# Designing an antibody Fv against a periplasmic mercury ion-binding protein

The target was a periplasmic mercury ion-binding protein from Gammaproteobacteria. The site centered on a helix with acidic and polar side chains, together with neighboring loops and strands.

Target sequence: MLYKTVFIALLSLLAGSLTGCGGPVGAEERPASAATETVSLAVENMSCATCPIAVRKALERVDGVRSAQVNFSTKTATVTYNANKTAVSELTEATTNAGFPSAMTSKPPSSERPQ

Starting Fv: VH: DVQLQESGPSLVKPSQTLSLTCSVTGDSGSSKAWSWIRKFPGNRLEYMGYVMPNGQADYNPSLKSRISITRDTSKNQYYLDLNSVTTEDTATYYCANLARFYWGQGTLVTVSA VL: DIVLTQSPATLSVTPGNSVSLSCRASQSIYKELHWYQQKSHESPRLLIKAASILESGIPSRFSGSGSGTDFTLSINSVETEDFGMYFCQQALQLPYTFGGGTKLEIK

Co-folded model of the target and the binder:
């Protein structure tokens, strides 16, 4: 799910913190607690075949991380996490603690597929 | 519990090297990165840099010609050396682990003739 | 470097009243802002991380809001233990930078 749906629900301000989305939400299951976001990290020091495993495990130990995928060829980690619980700096500091400094990518890659 | 304790001289003369030690207890600090931050008179805070478990360090560009952050894993100690100090390096110096938001209690260093 | 500007520099308040402290960033830092409290002779204490996440053990009278460049720390019904310095920190990129602080003092 894109954070757009959560964002729209948060902006409704109608007392509800509805995250189900810009549509009408009947009975209220308000997944306001599910602010799932995805971030891309540029990861340094990934010079070995097993380094992606160490990076992924370091990220998975952070409270609030739902999944992490590490791409050795691009030296990136893609992390899906609960943005109501976890700061991105906790992710980058965790990889740094493991010996793999990282930073949120400051420029989104140009979309090669505009979809 | 994790405890971080900064130690070193409280008075350093201009042009000398300021050398501080961060001693970590209650945590296997040798598997973590440790940062140094300082607070100037007037409450301005400055991030100085960090050292990783493997000994690699990264520094604030404003300091990189004068700063060295190193470690001794057998003692679980982390060191700050700041060369060629001036009175403008007078500050309270903290060590910290910012993954877990641990800060030491800080040590005031005064640089004066 | 990302510059953080805190205002006001000093805020005088009678206990029981509510206050808001401002932190403005020179460029978007998304939600990557932390709030610390520092009392005399103590180390900084994390209050709020990522703009709005209340740290465990921090009283619920503290809350944070904002994203992008404008951030607010709110203290509902200030207690005498709340007086001291408050700092914001951007955690988007190294070197991390800090605001100049807001001193919260008794009126």
């Amino acid at each position: 799910m894109l954070y757009k749906t959560v964002f729209i629900a948060l902006l409704s301000l109608l007392a509800g913190s509805l995250t189900g989305c810009g549509g009408p939400v009947g009975a209220e299951e308000r997944p306001a607690s599910a602010a799932t976001e995805t971030v891309s990290l540029a990861v340094e020091n990934m010079s070995c075949a097993t380094c992606p495993i160490a990076v992924r495990k370091a990220l998975e130990r952070v409270d609030g991380v739902r999944s992490a995928q590490v791409n050795f060829s691009t030296k990136t980690a893609t992390v899906t996490y609960n943005a109501n619980k976890t700061a991105v700096s906790e992710l980058t500091e965790a990889t740094t603690n493991a010996g793999f400094p990282s930073a949120m990518t400051s420029k989104p890659p140009s979309s090669e597929r505009p979809q | 519990d994790v405890q971080l304790q900064e130690s070193g001289p409280s008075l350093v003369k201009p042009s000398q090297t300021l050398s501080l030690t961060c001693s970590v207890t209650g945590d296997s600090g040798s598997s973590k990165a440790w940062s140094w931050i300082r607070k100037f008179p007037g409450n301005r805070l400055e991030y100085m840099g960090y050292v990783m478990p493997n000994g690699q360090a990264d520094y604030n560009p404003s300091l990189k010609s004068r700063i060295s952050i190193t470690r001794d894993t057998s003692k679980n100690q982390y060191y700050l050396d700041l060369n060629s100090v001036t009175t403008e390096d007078t500050a309270t110096y903290y060590c910290a682990n910012l993954a877990r938001f641990y800060w030491g209690q800080g040590t005031l260093v005064t640089v004066s003739a | 470097d990302i510059v953080l500007t805190q205002s006001p520099a000093t805020l005088s308040v009678t206990p029981g009243n509510s206050v808001s402290l401002s932190c403005r960033a020179s460029q978007s830092i998304y939600k990557e802002l932390h709030w610390y409290q520092q009392k005399s002779h103590e180390s900084p204490r994390l209050l709020i991380k990522a703009a709005s996440i209340l740290e465990s053990g921090i009283p619920s009278r503290f809350s944070g809001s904002g994203s992008g460049t404008d951030f607010t720390l709110s203290i509902n019904s200030v207690e005498t233990e709340d007086f001291g310095m408050y700092f914001c920190q951007q955690a988007l990129q190294l070197p991390y930078t800090f605001g100049g602080g807001t001193k919260l003092e008794i009126k």

Residues are numbered sequentially along each chain, not by an antibody numbering scheme. All structures and outcomes came from computational predictions, and none was measured in an experiment.

In the starting model, the heavy-chain loops covered target Thr96, Asn97 and the loop running to Pro101. The light chain lay along target Asn84 to Glu90 and reached Met104 on a strand. Both chains met target Glu93. Each variant was built on and compared with the working design, the best design up to that point.

## Light-chain Y30E/L92E

This variant was a far poorer predicted binder, and the model could not place it reliably. Light-chain Tyr30 and Leu92 had both rested against target Met104. Glutamates probably made poor partners for that nonpolar side chain, since burying a carboxylate means stripping away its water.

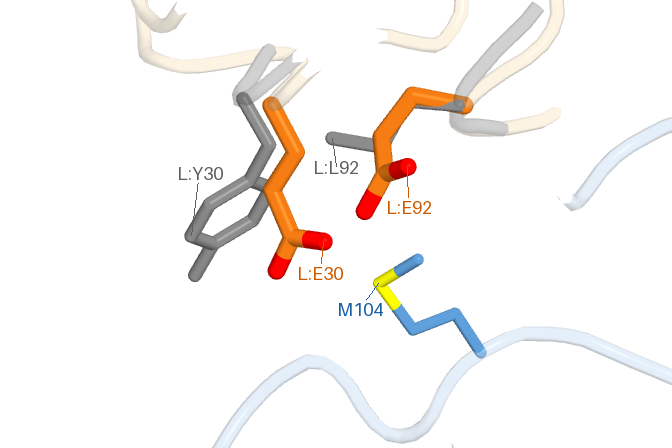
Light-chain Y30E/L92E overlaid on the earlier pose near target Met104, with old side chains gray, new ones orange and target residues blue. Only one of the repeated predictions is pictured each time, with dashes for its possible hydrogen bonds; the description keeps to bonds found in a majority of the models.

## Heavy-chain S31G/A33S/Y50H and light-chain E32S

The calculation strongly disfavored these changes and gave no dependable complex. Heavy-chain Ser31 had grazed target Asn97, the Ala33 backbone had hydrogen-bonded to it, and Tyr50 had lain against target Thr96. Light-chain Glu32 had hydrogen-bonded to the backbone of target Val88. The smaller histidine and serine may have fallen short of Thr96 and Val88, respectively.

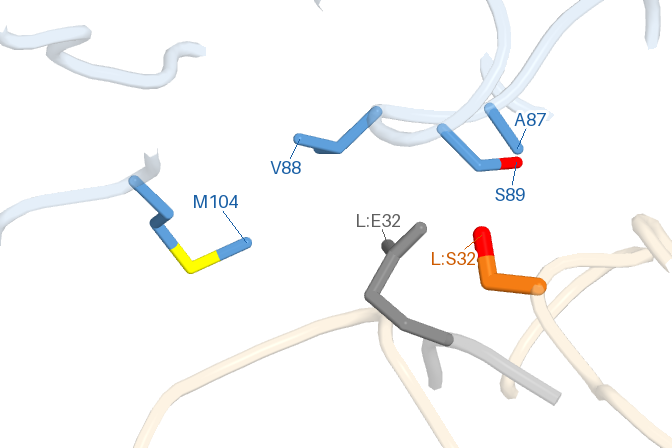
Light-chain E32S beside target Val88, Ser89 and Met104.

## Heavy-chain Q56K/L98F and light-chain L92M/Y96F

The predicted effect was strongly negative, and the pose shifted. Heavy-chain Lys56 lost the hydrogen bond from Gln56 to target Asn45. Light-chain Phe96, lacking tyrosine's hydroxyl, lost the one to target Glu93. Light-chain Met92 kept target Met104 and also reached Thr5 and Val6, while heavy-chain Phe98, like the leucine, only brushed Glu93. The missing hydrogen bonds were a plausible cause.

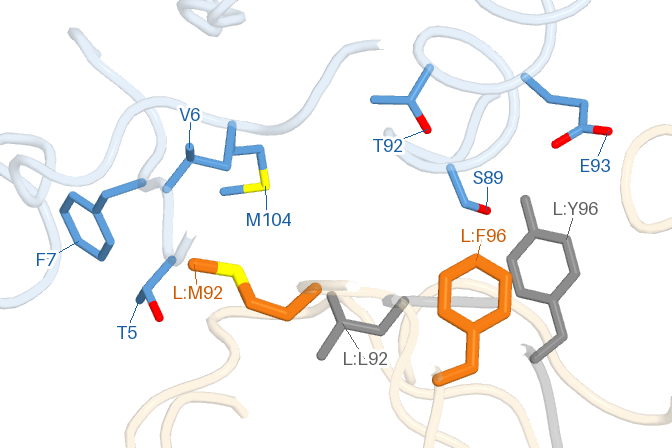
Light-chain L92M/Y96F with target Thr5, Val6, Glu93 and Met104.

## Light-chain I53V/Y96P

This pair was predicted to bind much worse, with no reliable pose. Light-chain Ile53 in CDR-L2 had covered target Asn84, Lys85 and Thr86, and valine offered less surface. Proline could not supply the hydrogen bond from light-chain Tyr96 to target Glu93, and it may also have distorted CDR-L3.

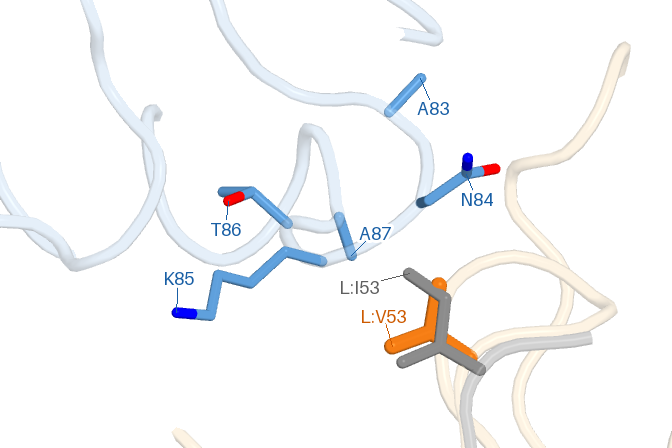
Light-chain I53V overlaid on the earlier pose along target Ala83 to Ala87.

## Heavy-chain S31K/D58S/A99S and light-chain Q93T

This variant was a better predicted binder and became the working design. Heavy-chain Ser99 in CDR-H3 kept alanine's packing against target Glu93 and added a hydrogen bond to Asn97. Light-chain Tyr96 also gained packing against Glu93. Heavy-chain Lys31 only grazed Asn97, as the serine had, and neither heavy-chain position 58 nor light-chain position 93 held a steady contact before or after. A small hydroxyl suited to the asparagine's amide was the most visible explanation, although A99S was not tested alone.

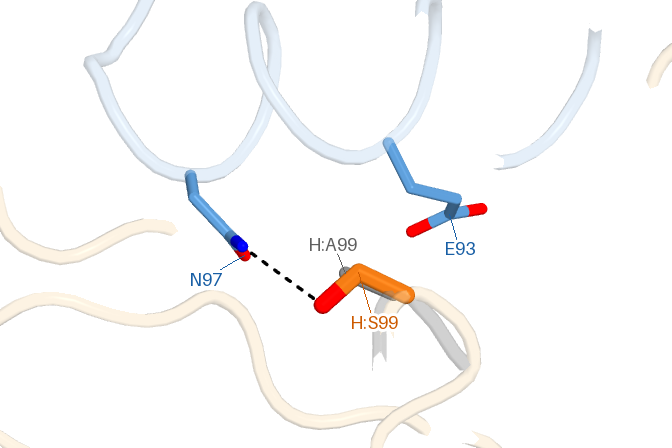
Heavy-chain A99S with target Glu93 and Asn97.

## Heavy-chain L98Y and light-chain Y30E/I53E/L92N

Predicted binding was much worse, and the placement was uncertain. In the working design, light-chain Tyr30 lay against target Met104, Lys107 and Pro108, Leu92 against Met104, and Ile53 along Asn84 to Thr86. Polar replacements probably weakened this packing, despite the nearby target lysines. Heavy-chain Tyr98 also added bulk where leucine had met target Glu93.

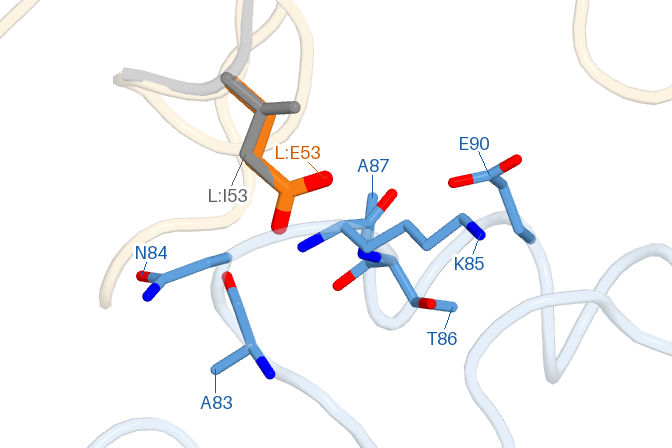
Light-chain I53E overlaid on the earlier pose near target Asn84, Lys85 and Thr86.

## Heavy-chain A33L/P53V and light-chain S28Y/L92Y

The calculation disfavored this set by a wide margin. The changed positions kept their partners: heavy-chain Leu33 met target Thr96 and Asn97, Val53 met Asn97, and light-chain Tyr92 met Met104. Light-chain position 28 stayed clear of the target.

Elsewhere, heavy-chain Lys31 and Ser99 gained backbone hydrogen bonds, but heavy-chain Lys32 lost target Asn97, Met52 lost Thr96, and Gln56 lost its hydrogen bond to Asn45. Bulkier side chains may have displaced their neighbors.

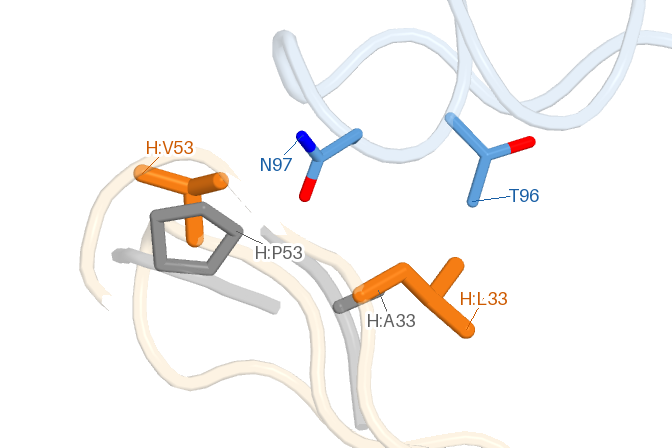
Heavy-chain A33L/P53V at target Thr96 and Asn97, with the old binder overlaid on the new pose.

## Heavy-chain W34L and light-chain L94H

The predicted effect was positive, and both changes were carried into the working design. Heavy-chain position 34 had no steady target contact with either residue. Light-chain His94 in CDR-L3 just reached target Glu93, which the leucine had not, and an imidazole is a reasonable neighbor for a carboxylate. However, heavy-chain Ser99 and light-chain Tyr96 lost their packing against Glu93, so the contacts did not clearly explain the gain.

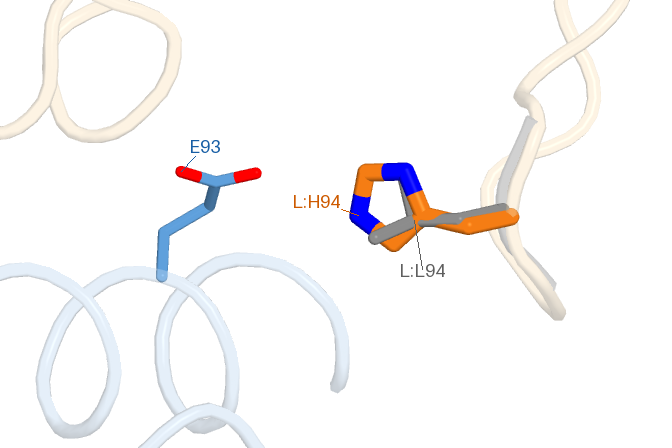
Light-chain L94H near target Glu93.

## Heavy-chain L98K/F101L

These CDR-H3 changes made a much poorer predicted binder. Heavy-chain Lys98 packed against target Glu93 and Thr96, where leucine had only skimmed Glu93, but Leu101 lost phenylalanine's contact with Glu90. Heavy-chain Ser99 traded its hydrogen bond to target Asn97 for a backbone one to Glu93. Light-chain Glu32 left target Met104 and replaced light-chain His34 as the partner of Ser89. The lysine's added contact apparently did not offset these rearrangements.

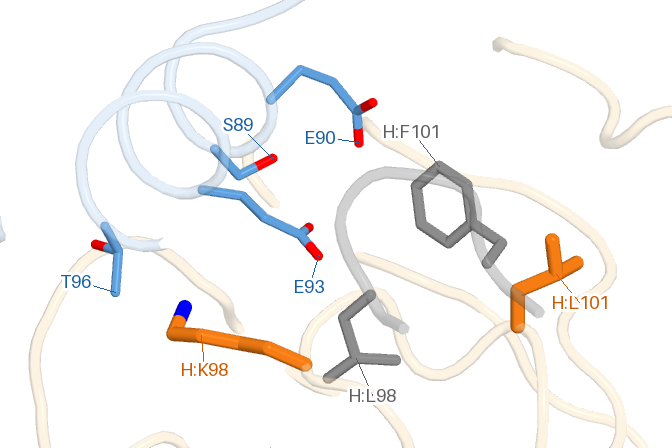
Heavy-chain L98K/F101L with target Glu90, Glu93 and Thr96.

## Heavy-chain M52Q/S99D and light-chain H34E/L92V

This variant was heavily disfavored by the calculation, which settled on no trustworthy pose. Heavy-chain Met52 had packed across target Thr96, Gly99 and Pro101, and light-chain Leu92 against Met104. Glutamine was more polar and valine shorter. Heavy-chain Ser99 and light-chain His34 had hydrogen-bonded to target Asn97 and Ser89, respectively, and their acidic replacements may have been repelled by target Glu90 and Glu93.

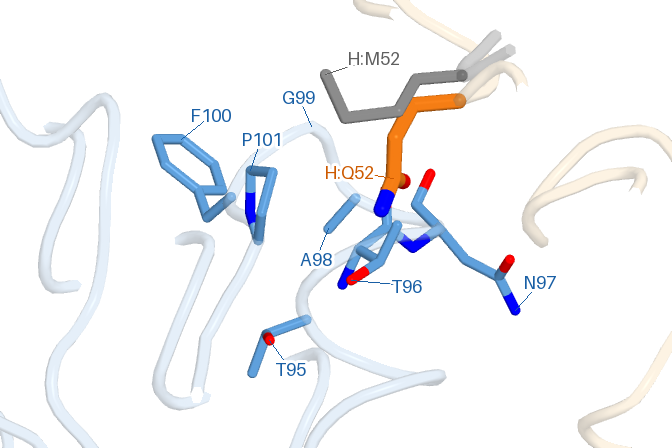
Heavy-chain M52Q overlaid on the earlier pose near target Thr96, Gly99 and Pro101.

## Light-chain L92Y/Y96L

The predicted effect of this CDR-L3 pair was large and negative, and the complex could not be modelled with confidence. Leucine at light-chain position 96 had no hydroxyl to continue tyrosine's hydrogen bond with target Glu93. Light-chain Tyr92 may also have fitted target Met104 less well than the leucine did.

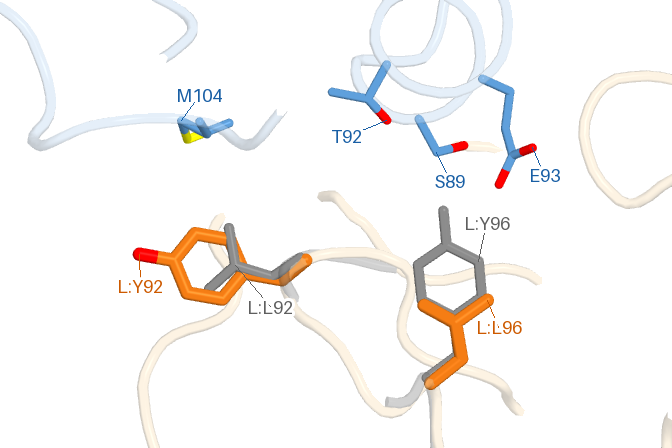
Light-chain L92Y/Y96L overlaid on the earlier pose near target Glu93 and Met104.

## Heavy-chain Y50L/M52F/N54D and light-chain E32Q

The Fv was predicted to bind far worse and had no well-defined pose. Heavy-chain Tyr50 and Met52 had shared target Thr96, with Asn54 just touching Gly99. Removing one ring and replacing the flexible methionine with another probably spoiled the fit of CDR-H2. Light-chain Gln32 kept the length of the glutamate that had met target Val88 and Met104, but lacked its charge.

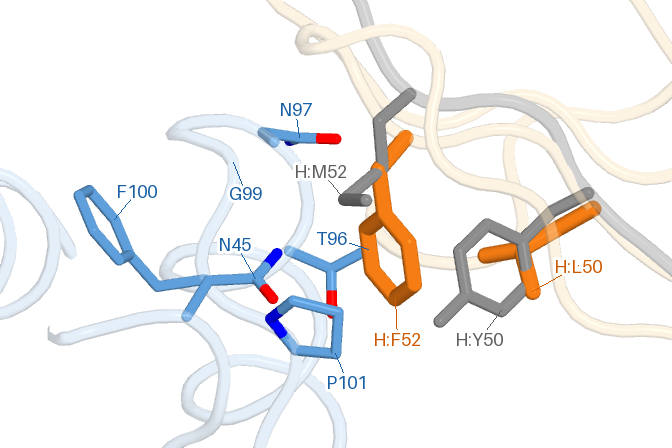
Heavy-chain Y50L/M52F overlaid on the earlier pose near target Thr96, Gly99 and Pro101.

## Heavy-chain S58D/R100Q and light-chain K31S/H94L

The result was a far poorer predicted binder with an unreliable placement. Light-chain Lys31 had formed a salt bridge with target Glu37, which serine could not do, and H94L removed the histidine near target Glu93. Heavy-chain Ser58 and Arg100 had made no steady target contacts. Together the changes made the Fv more negative, which may have been unfavorable against a glutamate-bearing site.

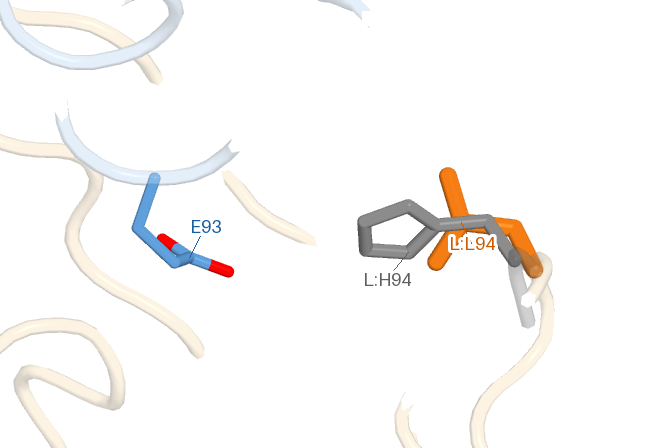
Light-chain H94L overlaid on the earlier pose near target Glu93.

## Heavy-chain Y50T and light-chain E32L

The calculation strongly disfavored this pair and left its orientation unresolved. Threonine offered much less surface than the heavy-chain Tyr50 ring that had lain on target Thr96. Light-chain Leu32 might have suited target Val88 and Met104 as a nonpolar neighbor, but its side chain could not reproduce glutamate's hydrogen bond to the Val88 backbone.

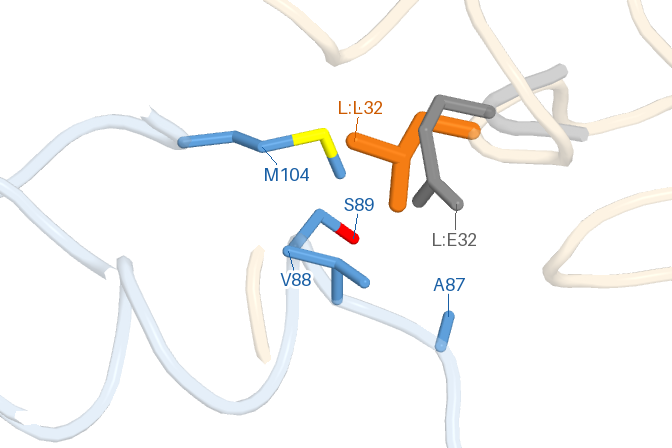
Light-chain E32L overlaid on the earlier pose near target Val88 and Met104.

## Heavy-chain M52T/P53Q/L98W and light-chain K31S

The predicted effect was sharply negative, and the Fv moved on the target. Heavy-chain Thr52 kept target Pro101 but lost Thr96 and Gly99, and Gln53 lost proline's contact with Asn97. Light-chain Ser31 gave up the salt bridge to target Glu37.

Heavy-chain Trp98 spread over target Glu93, Thr96 and Asn97, and heavy-chain Asn54 gained a hydrogen bond to the Gly99 backbone. Meanwhile, heavy-chain Phe101 lost target Glu90, and light-chain Glu32 again left Met104 and took over Ser89 from light-chain His34. The large ring may have gained its contacts at its neighbors' expense.

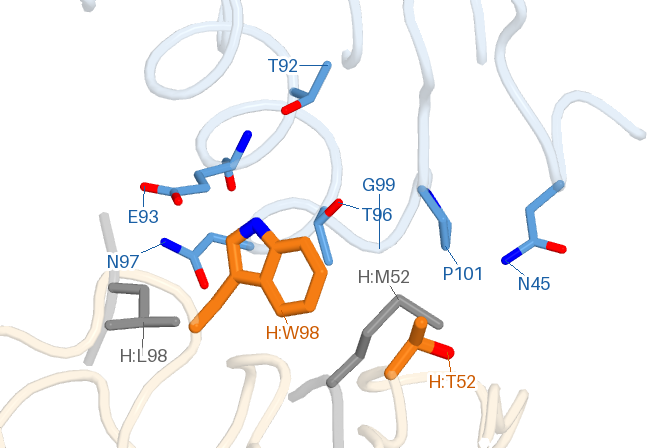
Heavy-chain M52T/L98W with target Glu93, Thr96, Asn97 and Pro101.

## Heavy-chain N54D/F101L and light-chain E32N/I53V

This variant was predicted to bind worse, in a shifted pose. Light-chain Asn32 kept the hydrogen bond to the target Val88 backbone and added bonds to Ser89, but no longer packed against Val88 or Met104. Light-chain Val53 retained only Lys85 of the target loop. Heavy-chain Leu101 lost target Glu90, and Asp54 grazed Asn45 instead of Gly99.

Heavy-chain Leu98 gained packing along the target helix, while heavy-chain Pro53 and Ser99 lost Asn97 and Gln56 lost Asn45. The smaller side chains may have let the Fv slide.

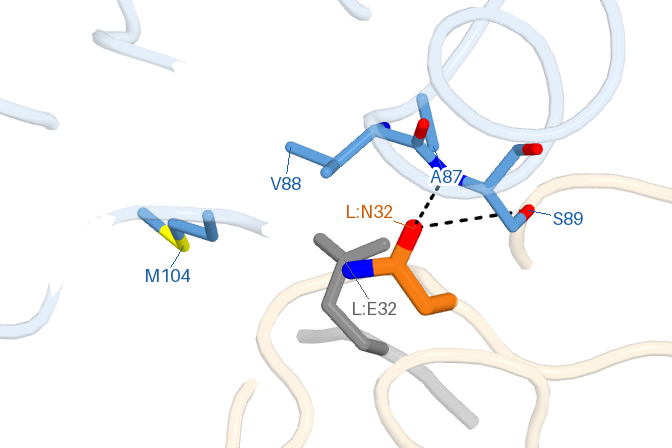
Light-chain E32N with target Val88, Ser89 and Met104.

## Heavy-chain M52T/P53Q

Without the accompanying changes tried earlier, this CDR-H2 pair was still a much poorer predicted binder. Heavy-chain Thr52 only skimmed target Thr96 and Pro101 and lost Gly99. Heavy-chain Gln53 left target Asn97 to pack against Ala98 and hydrogen-bond to its backbone. That bond apparently could not replace the nonpolar fit of methionine and proline.

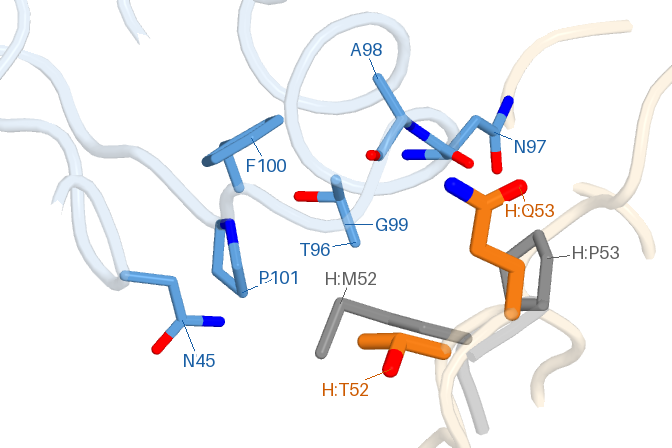
Heavy-chain M52T/P53Q along target Thr96 to Pro101.

## The final design and what the target wants

The best design carried heavy-chain S31K/W34L/D58S/A99S and light-chain Q93T/L94H. It was predicted to bind far better than the starting Fv, with a confidently modelled interface.

Final Fv: VH: DVQLQESGPSLVKPSQTLSLTCSVTGDSGSKKALSWIRKFPGNRLEYMGYVMPNGQASYNPSLKSRISITRDTSKNQYYLDLNSVTTEDTATYYCANLSRFYWGQGTLVTVSA VL: DIVLTQSPATLSVTPGNSVSLSCRASQSIYKELHWYQQKSHESPRLLIKAASILESGIPSRFSGSGSGTDFTLSINSVETEDFGMYFCQQALTHPYTFGGGTKLEIK

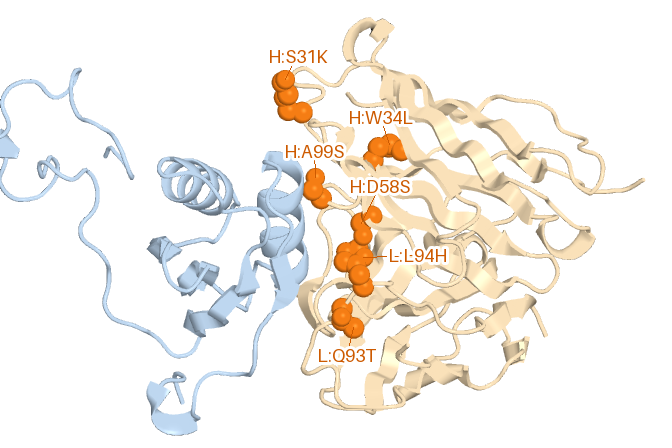
The final complex, with the target pale blue, the binder pale orange and side chains that differ from the start as orange spheres.

Every variant combined changes, so the preferences at individual positions remained inferences. On the heavy chain, the predictions favored aromatic Tyr50 and flexible, nonpolar Met52 over target Thr96 and the adjoining loop, with Phe101 against Glu90. Around target Asn97, they favored compact heavy-chain residues: Ala33, Pro53 and the hydrogen-bonding Ser99.

On the light chain, they favored hydrophobic packing from Tyr30 and Leu92 at target Met104, and from Ile53 along Asn84 to Thr86. The favored polar pairs were light-chain Glu32 with the target Val88 backbone, His34 with Ser89, and Tyr96 with Glu93, along with heavy-chain Gln56 with Asn45. Light-chain Lys31 and framework Lys49 supplied positive charge for target Glu37 and Glu90.

The predictions disfavored variants that put polar residues at the packing positions, shortened those side chains, removed the light-chain Tyr96 hydroxyl or added negative charge. They also disfavored variants replacing heavy-chain Leu98 with an aromatic residue or lysine. Overall, they favored keeping the existing fit and adding modest polar partners beside target Glu93 and Asn97.